# Reshaping a Nanobody Against a Zinc-Ribbon Protein, Variant by Variant

The surface to be covered combines strands with neighbouring loops. Lysines and arginines are plentiful, so acidic binder side chains could find partners here. Between them lie tyrosines, a phenylalanine, a leucine and a valine, which favour nonpolar contact, while one loop edge carries acids that could repel negative charge. A good binder has to satisfy all three neighbourhoods.

This surface belongs to a DUF2116 family Zn-ribbon domain-containing protein from Bacteroidota; the sequence shown may be one domain of it. The binder is a nanobody, a single antibody domain that usually grips its target through three variable loops, CDR1 to CDR3. Nothing was tested at the bench: the structures are computed, and each verdict comes from a prediction model's own rating of the interface.

Target sequence: MGDTRKCLECGSEIYGRVDKKFCSDQCRNTYNNRIHADSNAYIRKVNYLLRKNRRILEELLEHTEKDARRVHKSKLTDKGFSFDYYTNIYKTKSNKYYYFSYEYGFTKLDDDYFTVVKREDYLK

Starting nanobody: EVQLLESGGGLVQAGDSLRLSCAASGRSISNYPMGWFRQAPGKEREFVAAIRHKSGKTYYADSVKGRFTISRDNAKNTVYLQMNSLKPEDTAIYYCAAGPEGIALLSDDEEDYDYWGQGTQVTVSS

The two are predicted to dock like this:
Amino acid sequence: MGDTRKCLECGSEIYGRVDKKFCSDQCRNTYNNRIHADSNAYIRKVNYLLRKNRRILEELLEHTEKDARRVHKSKLTDKGFSFDYYTNIYKTKSNKYYYFSYEYGFTKLDDDYFTVVKREDYLK
Amino acid sequence: EVQLLESGGGLVQAGDSLRLSCAASGRSISNYPMGWFRQAPGKEREFVAAIRHKSGKTYYADSVKGRFTISRDNAKNTVYLQMNSLKPEDTAIYYCAAGPEGIALLSDDEEDYDYWGQGTQVTVSS
Repeated sequence: MGDTRKCLECGSEIYGRVDKKFCSDQCRNTYNNRIHADSNAYIRKVNYLLRKNRRILEELLEHTEKDARRVHKSKLTDKGFSFDYYTNIYKTKSNKYYYFSYEYGFTKLDDDYFTVVKREDYLK
Repeated sequence: EVQLLESGGGLVQAGDSLRLSCAASGRSISNYPMGWFRQAPGKEREFVAAIRHKSGKTYYADSVKGRFTISRDNAKNTVYLQMNSLKPEDTAIYYCAAGPEGIALLSDDEEDYDYWGQGTQVTVSS
């Protein structure tokens, strides 16, 4: 009763040994395959967002004479930029933080503005 | 940390040329974007010229374009500002500045620069 055990995959009751977690080999295999697929899906999602962020920043710097561009936050958010993920951070001596998606990055300014930049030494 | 020291300022006549030097110490500037700014009496500091690392790409304020040339010599850890056809309105304290290491920054905004020299006075008489 306090030992009503349910299969981790299908929810059916399990009978037998106390350490049994699945009602069948098929449920065990399905559960394990699904968990691996979920982990891979999450990894692909994060990779997609990082690559998308990189492309957005790259596009904002196209055809700029100064190699850096000040943009309003809306230029990032309208394109679906994600502020949740980055590959690395660079902190300057003046306590300014640059957030990079690979070789392209940004630093936050006042009034929801950002300076978009590129690292030259990232790719050699 | 990078320490910057400007030199080469002085009193000259309009039409003269002058070369400023910015000697860096503490760290090699080979991977730093660099710039020159100036401040005339009673005015805000203004951008003069910038040069980034690696490519050596340059950018100039409109008021000095064609007259001033920024350059760098990484072996001497020094940045230069060659000023030709000087005008009385070029009179100012000139500051050397270094930006964030490794970032391709060609900027006219002083807030993008982390390290500053003490400045050297340039006075151009008419």

Residues are numbered sequentially along each chain, not by an antibody scheme. Each variant was built on the running best, which at first was the starting nanobody. The model could not place that design on the target with confidence.

## 1. I103L

This variant made one replacement in CDR3, I103L, and its predicted binding was essentially unchanged. The running best stayed as it was. Isoleucine and leucine are both nonpolar and similar in size, which may be why little moved. Neither version had a reliable modelled placement, so no contact can be used to explain the result.

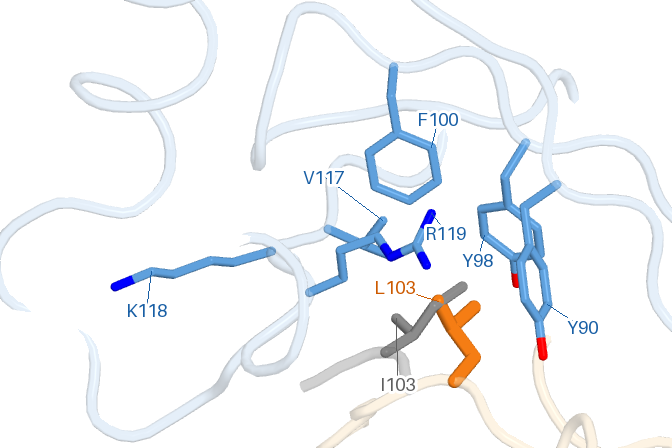
Close-up of I103L, with the old side chain gray, the new one orange and the target's residues blue, including Tyr90, Tyr98, Phe100 and Val117. Dashes in these pictures mark polar contacts in a single prediction; a bond that most other predictions lack is treated as absent in the text.

## 2. R52Y, A104Y and L105I

Here R52Y changed CDR2, while A104Y and L105I changed CDR3. Together they made a poorer predicted binder, and none was kept. The model still offered no dependable placement before or after, so the contacts cannot say which replacement mattered.

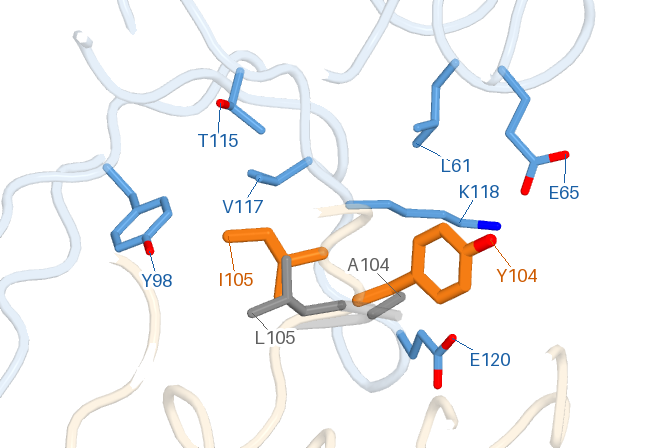
Close-up of A104Y and L105I, with target residues including Tyr98, Val117, Lys118 and Glu120.

## 3. K54S, G102F and E111A

One CDR2 replacement, K54S, was combined with two in CDR3, G102F and E111A. The modelled interaction became stronger, and all three were carried forward. The nanobody now had a confident placement. In it, binder Ser54 hydrogen-bonded to target Glu120, Phe102 packed against Asp121, and the backbone of Ala111 hydrogen-bonded to Lys96. A small polar serine is a plausible partner for an acid, but the three changes came together and their shares cannot be separated.

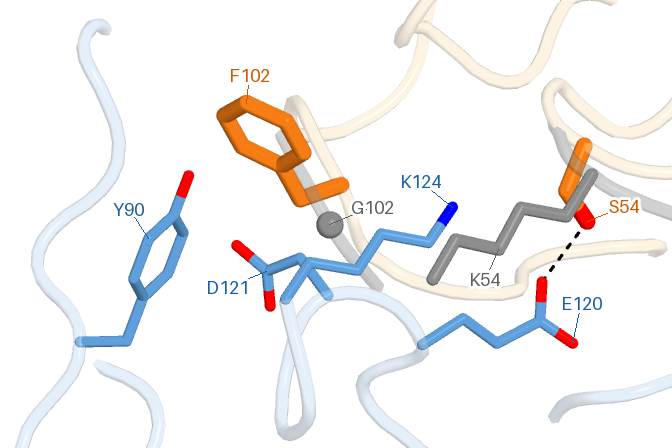
Close-up of G102F and K54S, with target residues Tyr90, Glu120, Asp121 and Lys124.

## 4. K57N, L105D and L106Q

K57N altered CDR2, and L105D and L106Q altered CDR3. This variant scored far below the running best and was set aside. Before the change, the side chain of binder Lys57 hydrogen-bonded to the backbone of target Glu65, Leu106 packed against Asp67, and Leu105 made slight contact with Asp67 and Ala68. Afterwards the confident placement was gone. A likely contributor is the new negative charge at 105, set near target Asp67, though the other two replacements may share the blame.

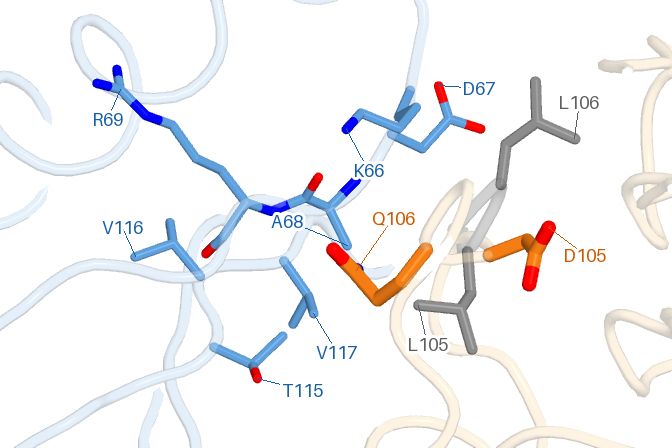
Close-up of L106Q and L105D, with the variant laid onto the earlier design's pose near target residues Lys66, Asp67, Ala68 and Thr115.

## 5. H53G, L105I and S107Y

This variant joined H53G in CDR2 to L105I and S107Y in CDR3. Predicted binding improved, and the trio entered the running best. Gly53 kept only the light touch on target Glu120 that His53 had made. Ile105 reached a little further than Leu105, adding slight contacts with Lys66 and Tyr98, and Tyr107 packed against Lys66. Elsewhere, binder Tyr59 gave up packing on Glu65 and Lys66 but gained a hydrogen bond to Asp67, while Leu106 lost its packing on Asp67. The larger surface of tyrosine may have helped at 107, but the group effect was not divided.

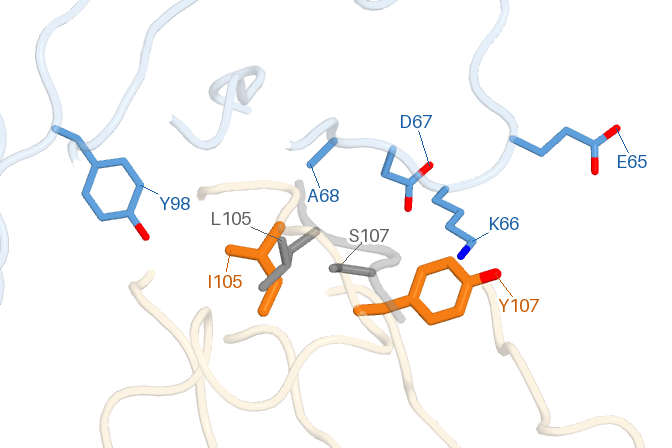
Close-up of L105I and S107Y, with target residues Glu65, Lys66, Asp67, Ala68 and Tyr98.

## 6. A104L

A single CDR3 replacement, A104L, gave a better predicted binder and was retained. Ala104 had already packed against target Asp67 and Glu120 and shared a backbone-to-backbone hydrogen bond with Lys118. Leu104 kept all of that and added packing on Lys118. Its larger nonpolar side chain probably covers more of the surface. The gain came despite the loss of a salt bridge between binder Arg52 and target Glu120.

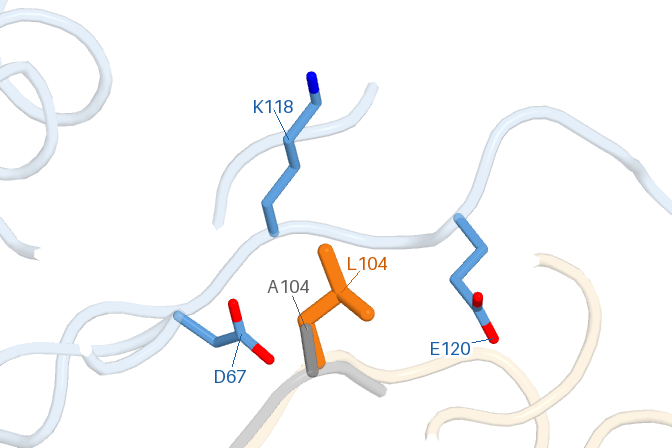
Close-up of A104L, with target residues Asp67, Lys118 and Glu120.

## 7. N31L, I105K and D112Y

N31L lay in CDR1; I105K and D112Y lay in CDR3. Predicted binding was sharply reduced, so the running best was left alone. Asn31 had no steady contact to lose. Ile105, however, had lightly touched target Lys66, Asp67, Ala68 and Tyr98, and binder Asp112 had formed a salt bridge with Arg70. The variant lost its confident placement. Putting a lysine near Lys66 while removing an acid beside Arg70 may have worked against the local charges, but the result belongs to the whole set.

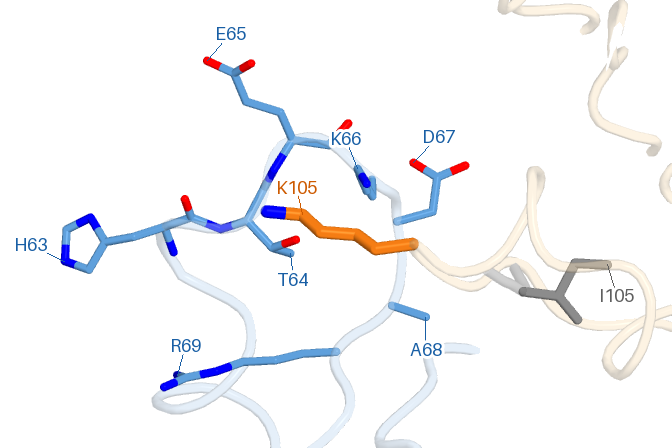
Close-up of I105K, with the variant laid onto the earlier design's pose near target residues Glu65, Lys66, Asp67 and Ala68.

## 8. I105A

I105A, alone in CDR3, scored far below the running best, and Ile105 was kept. Ala105 still lightly touched target Lys66, Ala68 and Tyr98. It lost the touch on Asp67 but gained one on Val117, and binder Tyr59 no longer packed on Asp67. Alanine offers less nonpolar surface than isoleucine, a reasonable partial explanation. Even so, these modest changes do not fully account for such a large predicted drop.

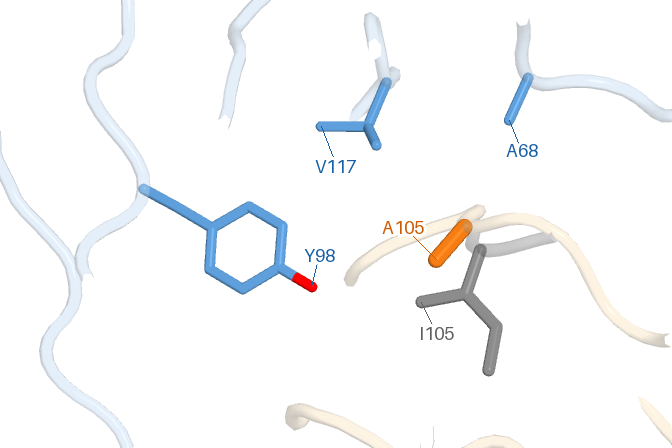
Close-up of I105A, with target residues Ala68, Tyr98 and Val117.

## 9. D114E

Near the end of CDR3, D114E replaced one acid with a longer one. The modelled interaction got stronger, and Glu114 joined the running best. Asp114 had packed on target Thr92 and hydrogen-bonded to Ser94. Glu114 preserved both contacts and added hydrogen bonds to Thr92 and to the backbone of Ser94. The extra length, with the charge unchanged, probably allowed it to reach more partners.

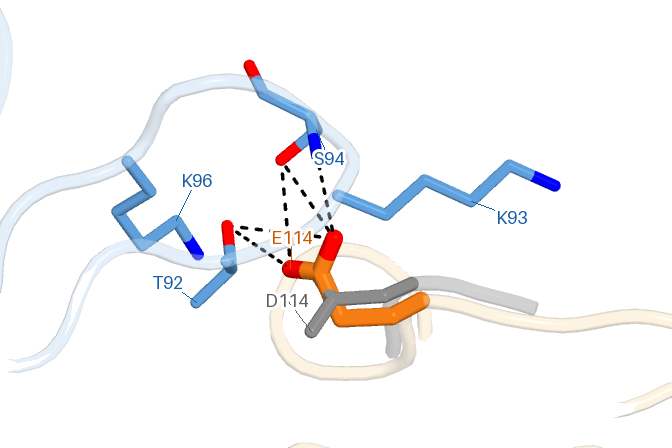
Close-up of D114E, with target residues Thr92, Lys93, Ser94 and Lys96.

## 10. S54G, E101V and L106F

S54G was a CDR2 replacement, while E101V and L106F fell in CDR3. This was a poorer predicted binder, and the running best did not change. Gly54 lost the hydrogen bonds that Ser54 had made to target Glu120, as expected when a polar side chain is removed. Val101 kept its backbone hydrogen bond to Tyr90 and packed there too. Phe106 spread from Lys66 and Ala68 onto Arg69, Arg70 and Thr115. More contact at 106 therefore did not rescue the combination.

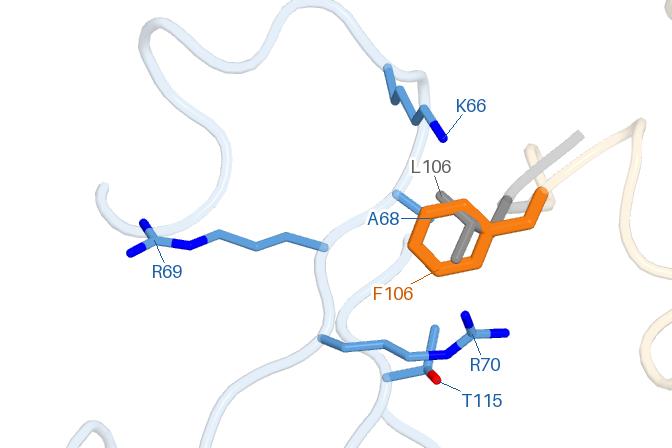
Close-up of L106F, with target residues Lys66, Ala68, Arg69, Arg70 and Thr115.

## 11. S54K, I103Y and D108Y

This variant placed S54K in CDR2 and I103Y and D108Y in CDR3. It was a much poorer predicted binder, and nothing was carried forward. In the running best, Ser54 hydrogen-bonded to target Glu120, Ile103 packed among Tyr90, Tyr98, Phe100 and Val117, and binder Asp108 formed a salt bridge with Lys66. The new design had no confident placement. Losing the acid opposite Lys66 may have hurt, though the three effects remain tangled.

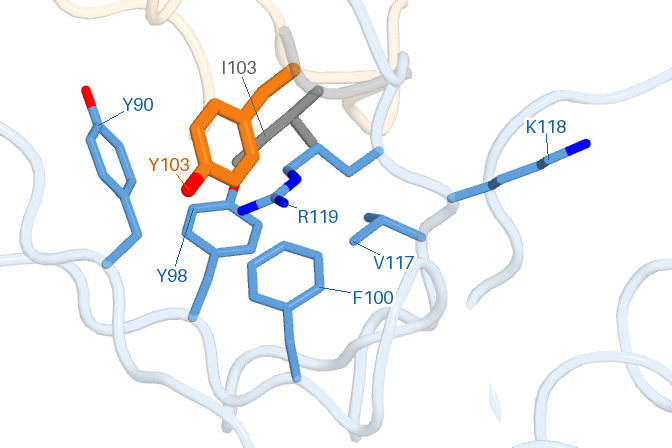
Close-up of I103Y, with target residues including Tyr90, Tyr98, Phe100 and Val117.

## 12. P100N

P100N changed one CDR3 residue, and predicted binding fell steeply. Pro100 was kept. It had packed against target Tyr90 and Tyr98; Asn100 held on to Tyr90, even gaining a hydrogen bond to it, but lost Tyr98. Polar asparagine may suit this aromatic pair less well than nonpolar proline. Binder Glu101 also lost its backbone hydrogen bond to Tyr90, and Asp108 no longer packed on Lys66.

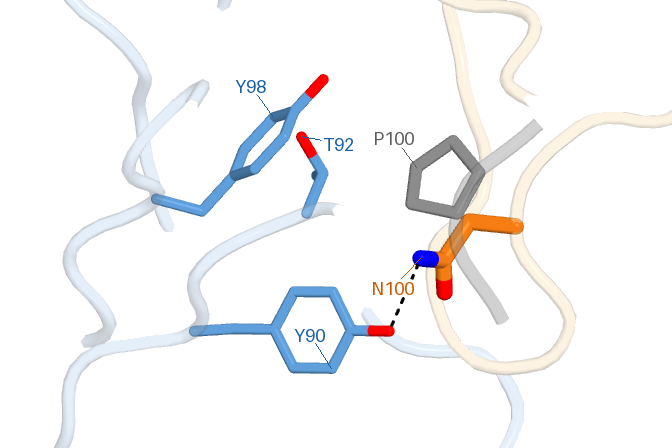
Close-up of P100N, with target residues Tyr90, Thr92 and Tyr98.

## 13. E101Y, L104W and D108E

All three replacements, E101Y, L104W and D108E, sat in CDR3. The variant scored far below the running best, which was retained. Yet many contacts survived or grew: Tyr101 added packing on target Tyr90, Trp104 added a hydrogen bond to Glu120, and binder Glu108 kept the salt bridge with Lys66. Losses lay elsewhere, including Tyr107's packing on Lys66 and Glu114's hydrogen bond to the backbone of Ser94. The contacts do not clearly explain the size of the fall.

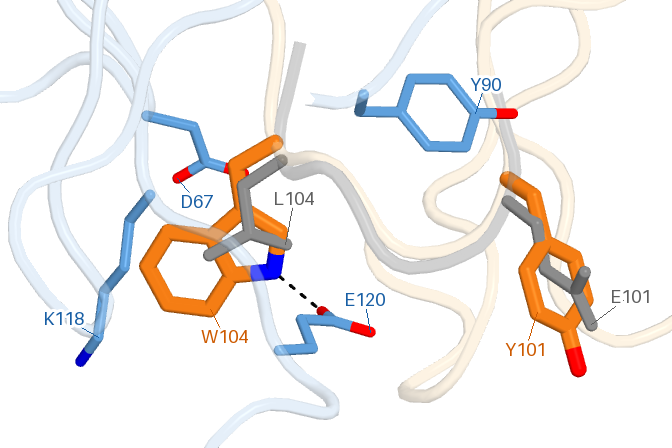
Close-up of L104W and E101Y, with target residues Asp67, Tyr90, Lys118 and Glu120.

## 14. S55L, L104Q and L106F

S55L in CDR2 was tested with L104Q and L106F in CDR3. Predicted binding was greatly reduced, and the running best stood. Leu55 lost Ser55's faint touch on target Glu120. Gln104 kept the backbone pairing with Lys118 and hydrogen-bonded to Glu120, but no longer packed on Asp67 or Lys118. Phe106 added packing on Arg69 and Arg70. Exchanging nonpolar surface for polarity at 104 may have cost something, although this variant cannot isolate it.

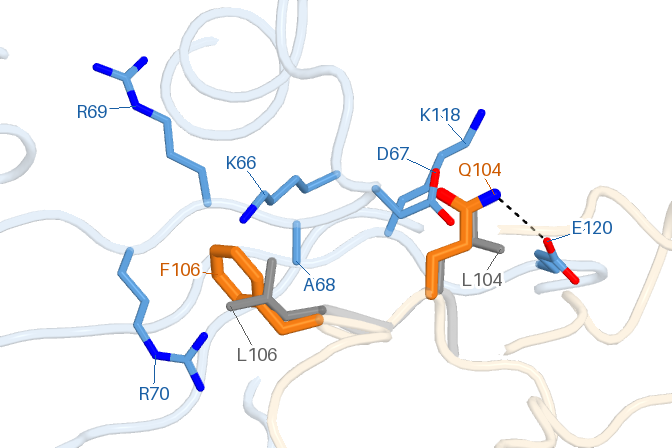
Close-up of L104Q and L106F, with target residues including Asp67, Arg69, Arg70, Lys118 and Glu120.

## 15. R52T, S55E and D112F

R52T and S55E changed CDR2, and D112F changed CDR3. Together they made a better predicted binder and became part of the running best. Thr52 replaced Arg52's salt bridge to target Asp67 with a hydrogen bond, while Glu55 had no steady contact. Asp112 had formed salt bridges with Arg70 and Lys96; Phe112 instead packed against Lys96, Thr107, Leu109 and Thr115. Broader nonpolar contact at 112 may have outweighed the lost charge pairs, but the gain belongs to the trio.

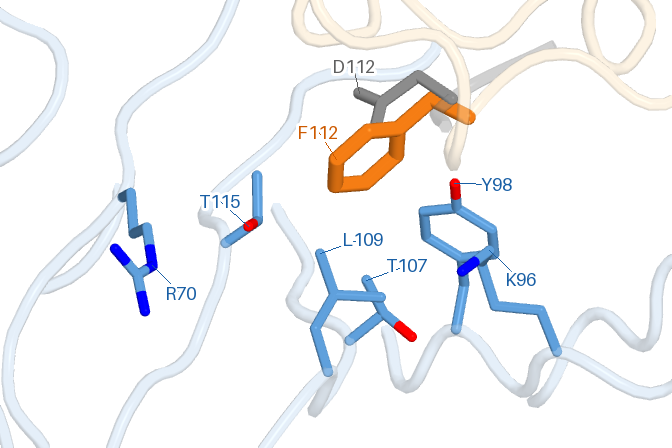
Close-up of D112F, with target residues including Arg70, Lys96, Thr107, Leu109 and Thr115.

## 16. A111D

The lone CDR3 replacement A111D produced a far poorer predicted binder, and Ala111 remained. Ala111 had only lightly touched target Lys96. Asp111 gained a backbone hydrogen bond to that lysine, while binder Tyr59 lost its packing on Asp67. An acid near a lysine would ordinarily seem favourable, so the listed contacts leave the large drop unexplained.

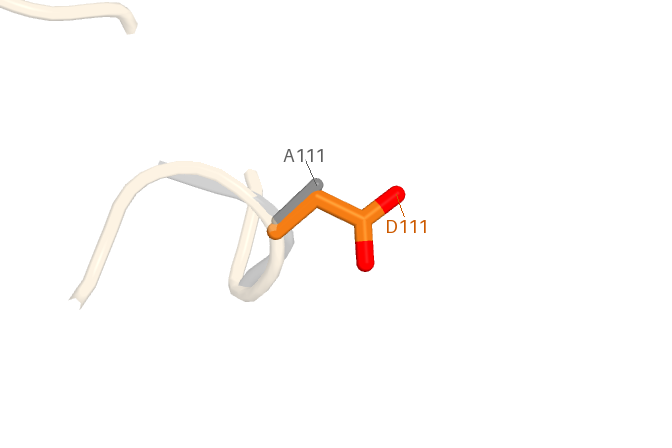
Close-up of A111D, with no target residue close enough to be drawn.

## 17. T52R, G53E and F112K

T52R and G53E altered CDR2, and F112K altered CDR3. The variant scored below the running best and was not adopted. Arg52 regained a salt bridge with target Asp67, but Glu53 sat near the like-charged Glu120. Lys112 hydrogen-bonded to and packed on Thr115, yet lost the packing on Lys96, Thr107 and Leu109 and came close to Arg70. Like charges at both 53 and 112 are a plausible cause, with their separate costs unknown.

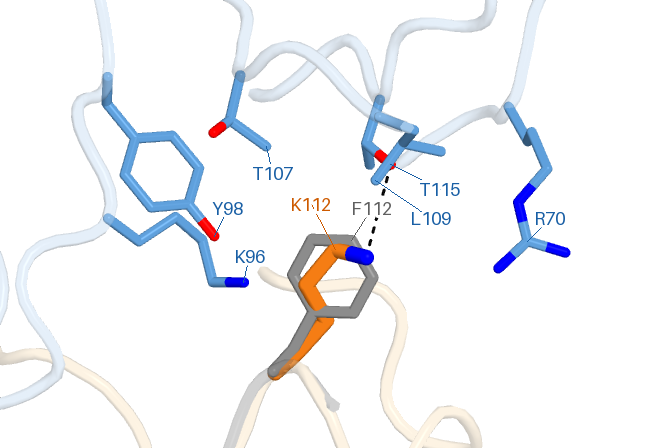
Close-up of F112K, with target residues including Arg70, Lys96, Thr107, Leu109 and Thr115.

## 18. G53D

G53D, a single CDR2 replacement, sharply weakened the modelled interaction, so Gly53 was kept. Glycine had only brushed target Glu120. With Asp53, the confident placement disappeared. Repulsion between the two acids is a likely reason.

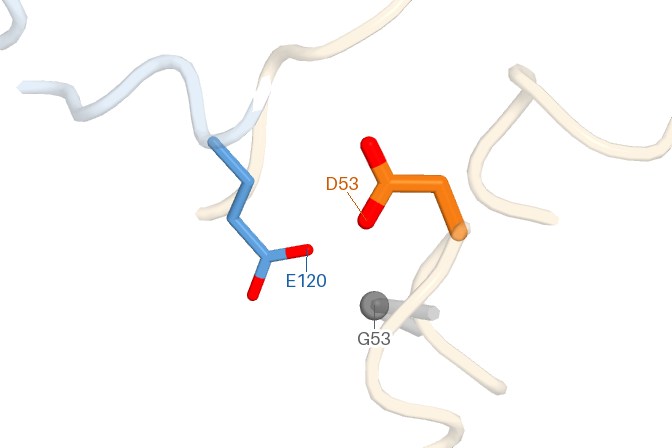
Close-up of G53D, with target residue Glu120.

## The best design

The best design was the one reached with R52T, S55E and D112F, built on the earlier gains. Its predicted binding was far better than the starting nanobody's, and its modelled interface was confident.

Final nanobody: EVQLLESGGGLVQAGDSLRLSCAASGRSISNYPMGWFRQAPGKEREFVAAITGSEGKTYYADSVKGRFTISRDNAKNTVYLQMNSLKPEDTAIYYCAAGPEFILILYDDEAFYEYWGQGTQVTVSS

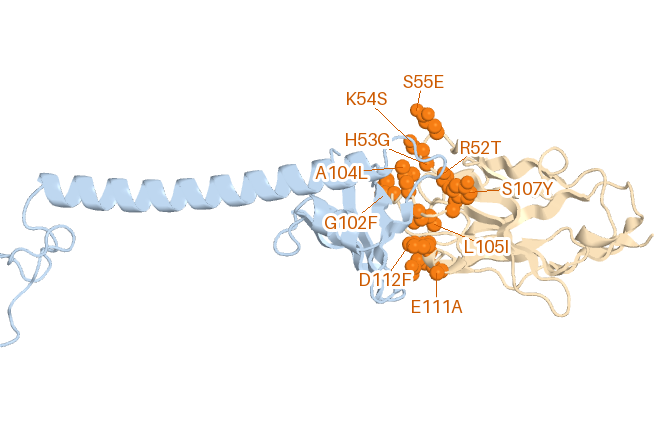
The whole final complex, with the target pale blue, the binder pale orange and the side chains that differ from the start shown as orange spheres.

## What this target wants from a binder

The predictions favor a CDR3 that supplies most of the interface. At its centre, nonpolar side chains suit the target's mixed surface: Pro100 against Tyr90 and Thr92, Ile103 among Tyr90, Tyr98, Phe100 and Val117, and Leu104 beside Asp67, Lys118 and Glu120. Single replacements support proline over asparagine at 100, leucine over alanine at 104, and isoleucine over alanine at 105. Bigger is not automatically better: tryptophan at 104 and phenylalanine at 106 appeared only in losing combinations, though neither was tested alone.

Around that centre, charge and length matter. Glu114 is favored over the shorter aspartate, with hydrogen bonds to Thr92 and Ser94. Asp108 pairs with Lys66, but keeping that pairing with glutamate did not save its combination. Phe112 packs across Lys96, Thr107, Leu109 and Thr115; its advantage over aspartate or lysine is suggested only by grouped changes.

In CDR2, the predictions favor small Gly53 and polar Ser54 near Glu120. The warning against aspartate at 53 is direct; the case for serine at 54 comes from combinations. Ala111 is also worth preserving, since aspartate there was strongly disfavored for reasons the contacts do not reveal. Overall, the predictions favor nonpolar packing in the middle, acids facing the lysines, and no added negative charge beside Glu120.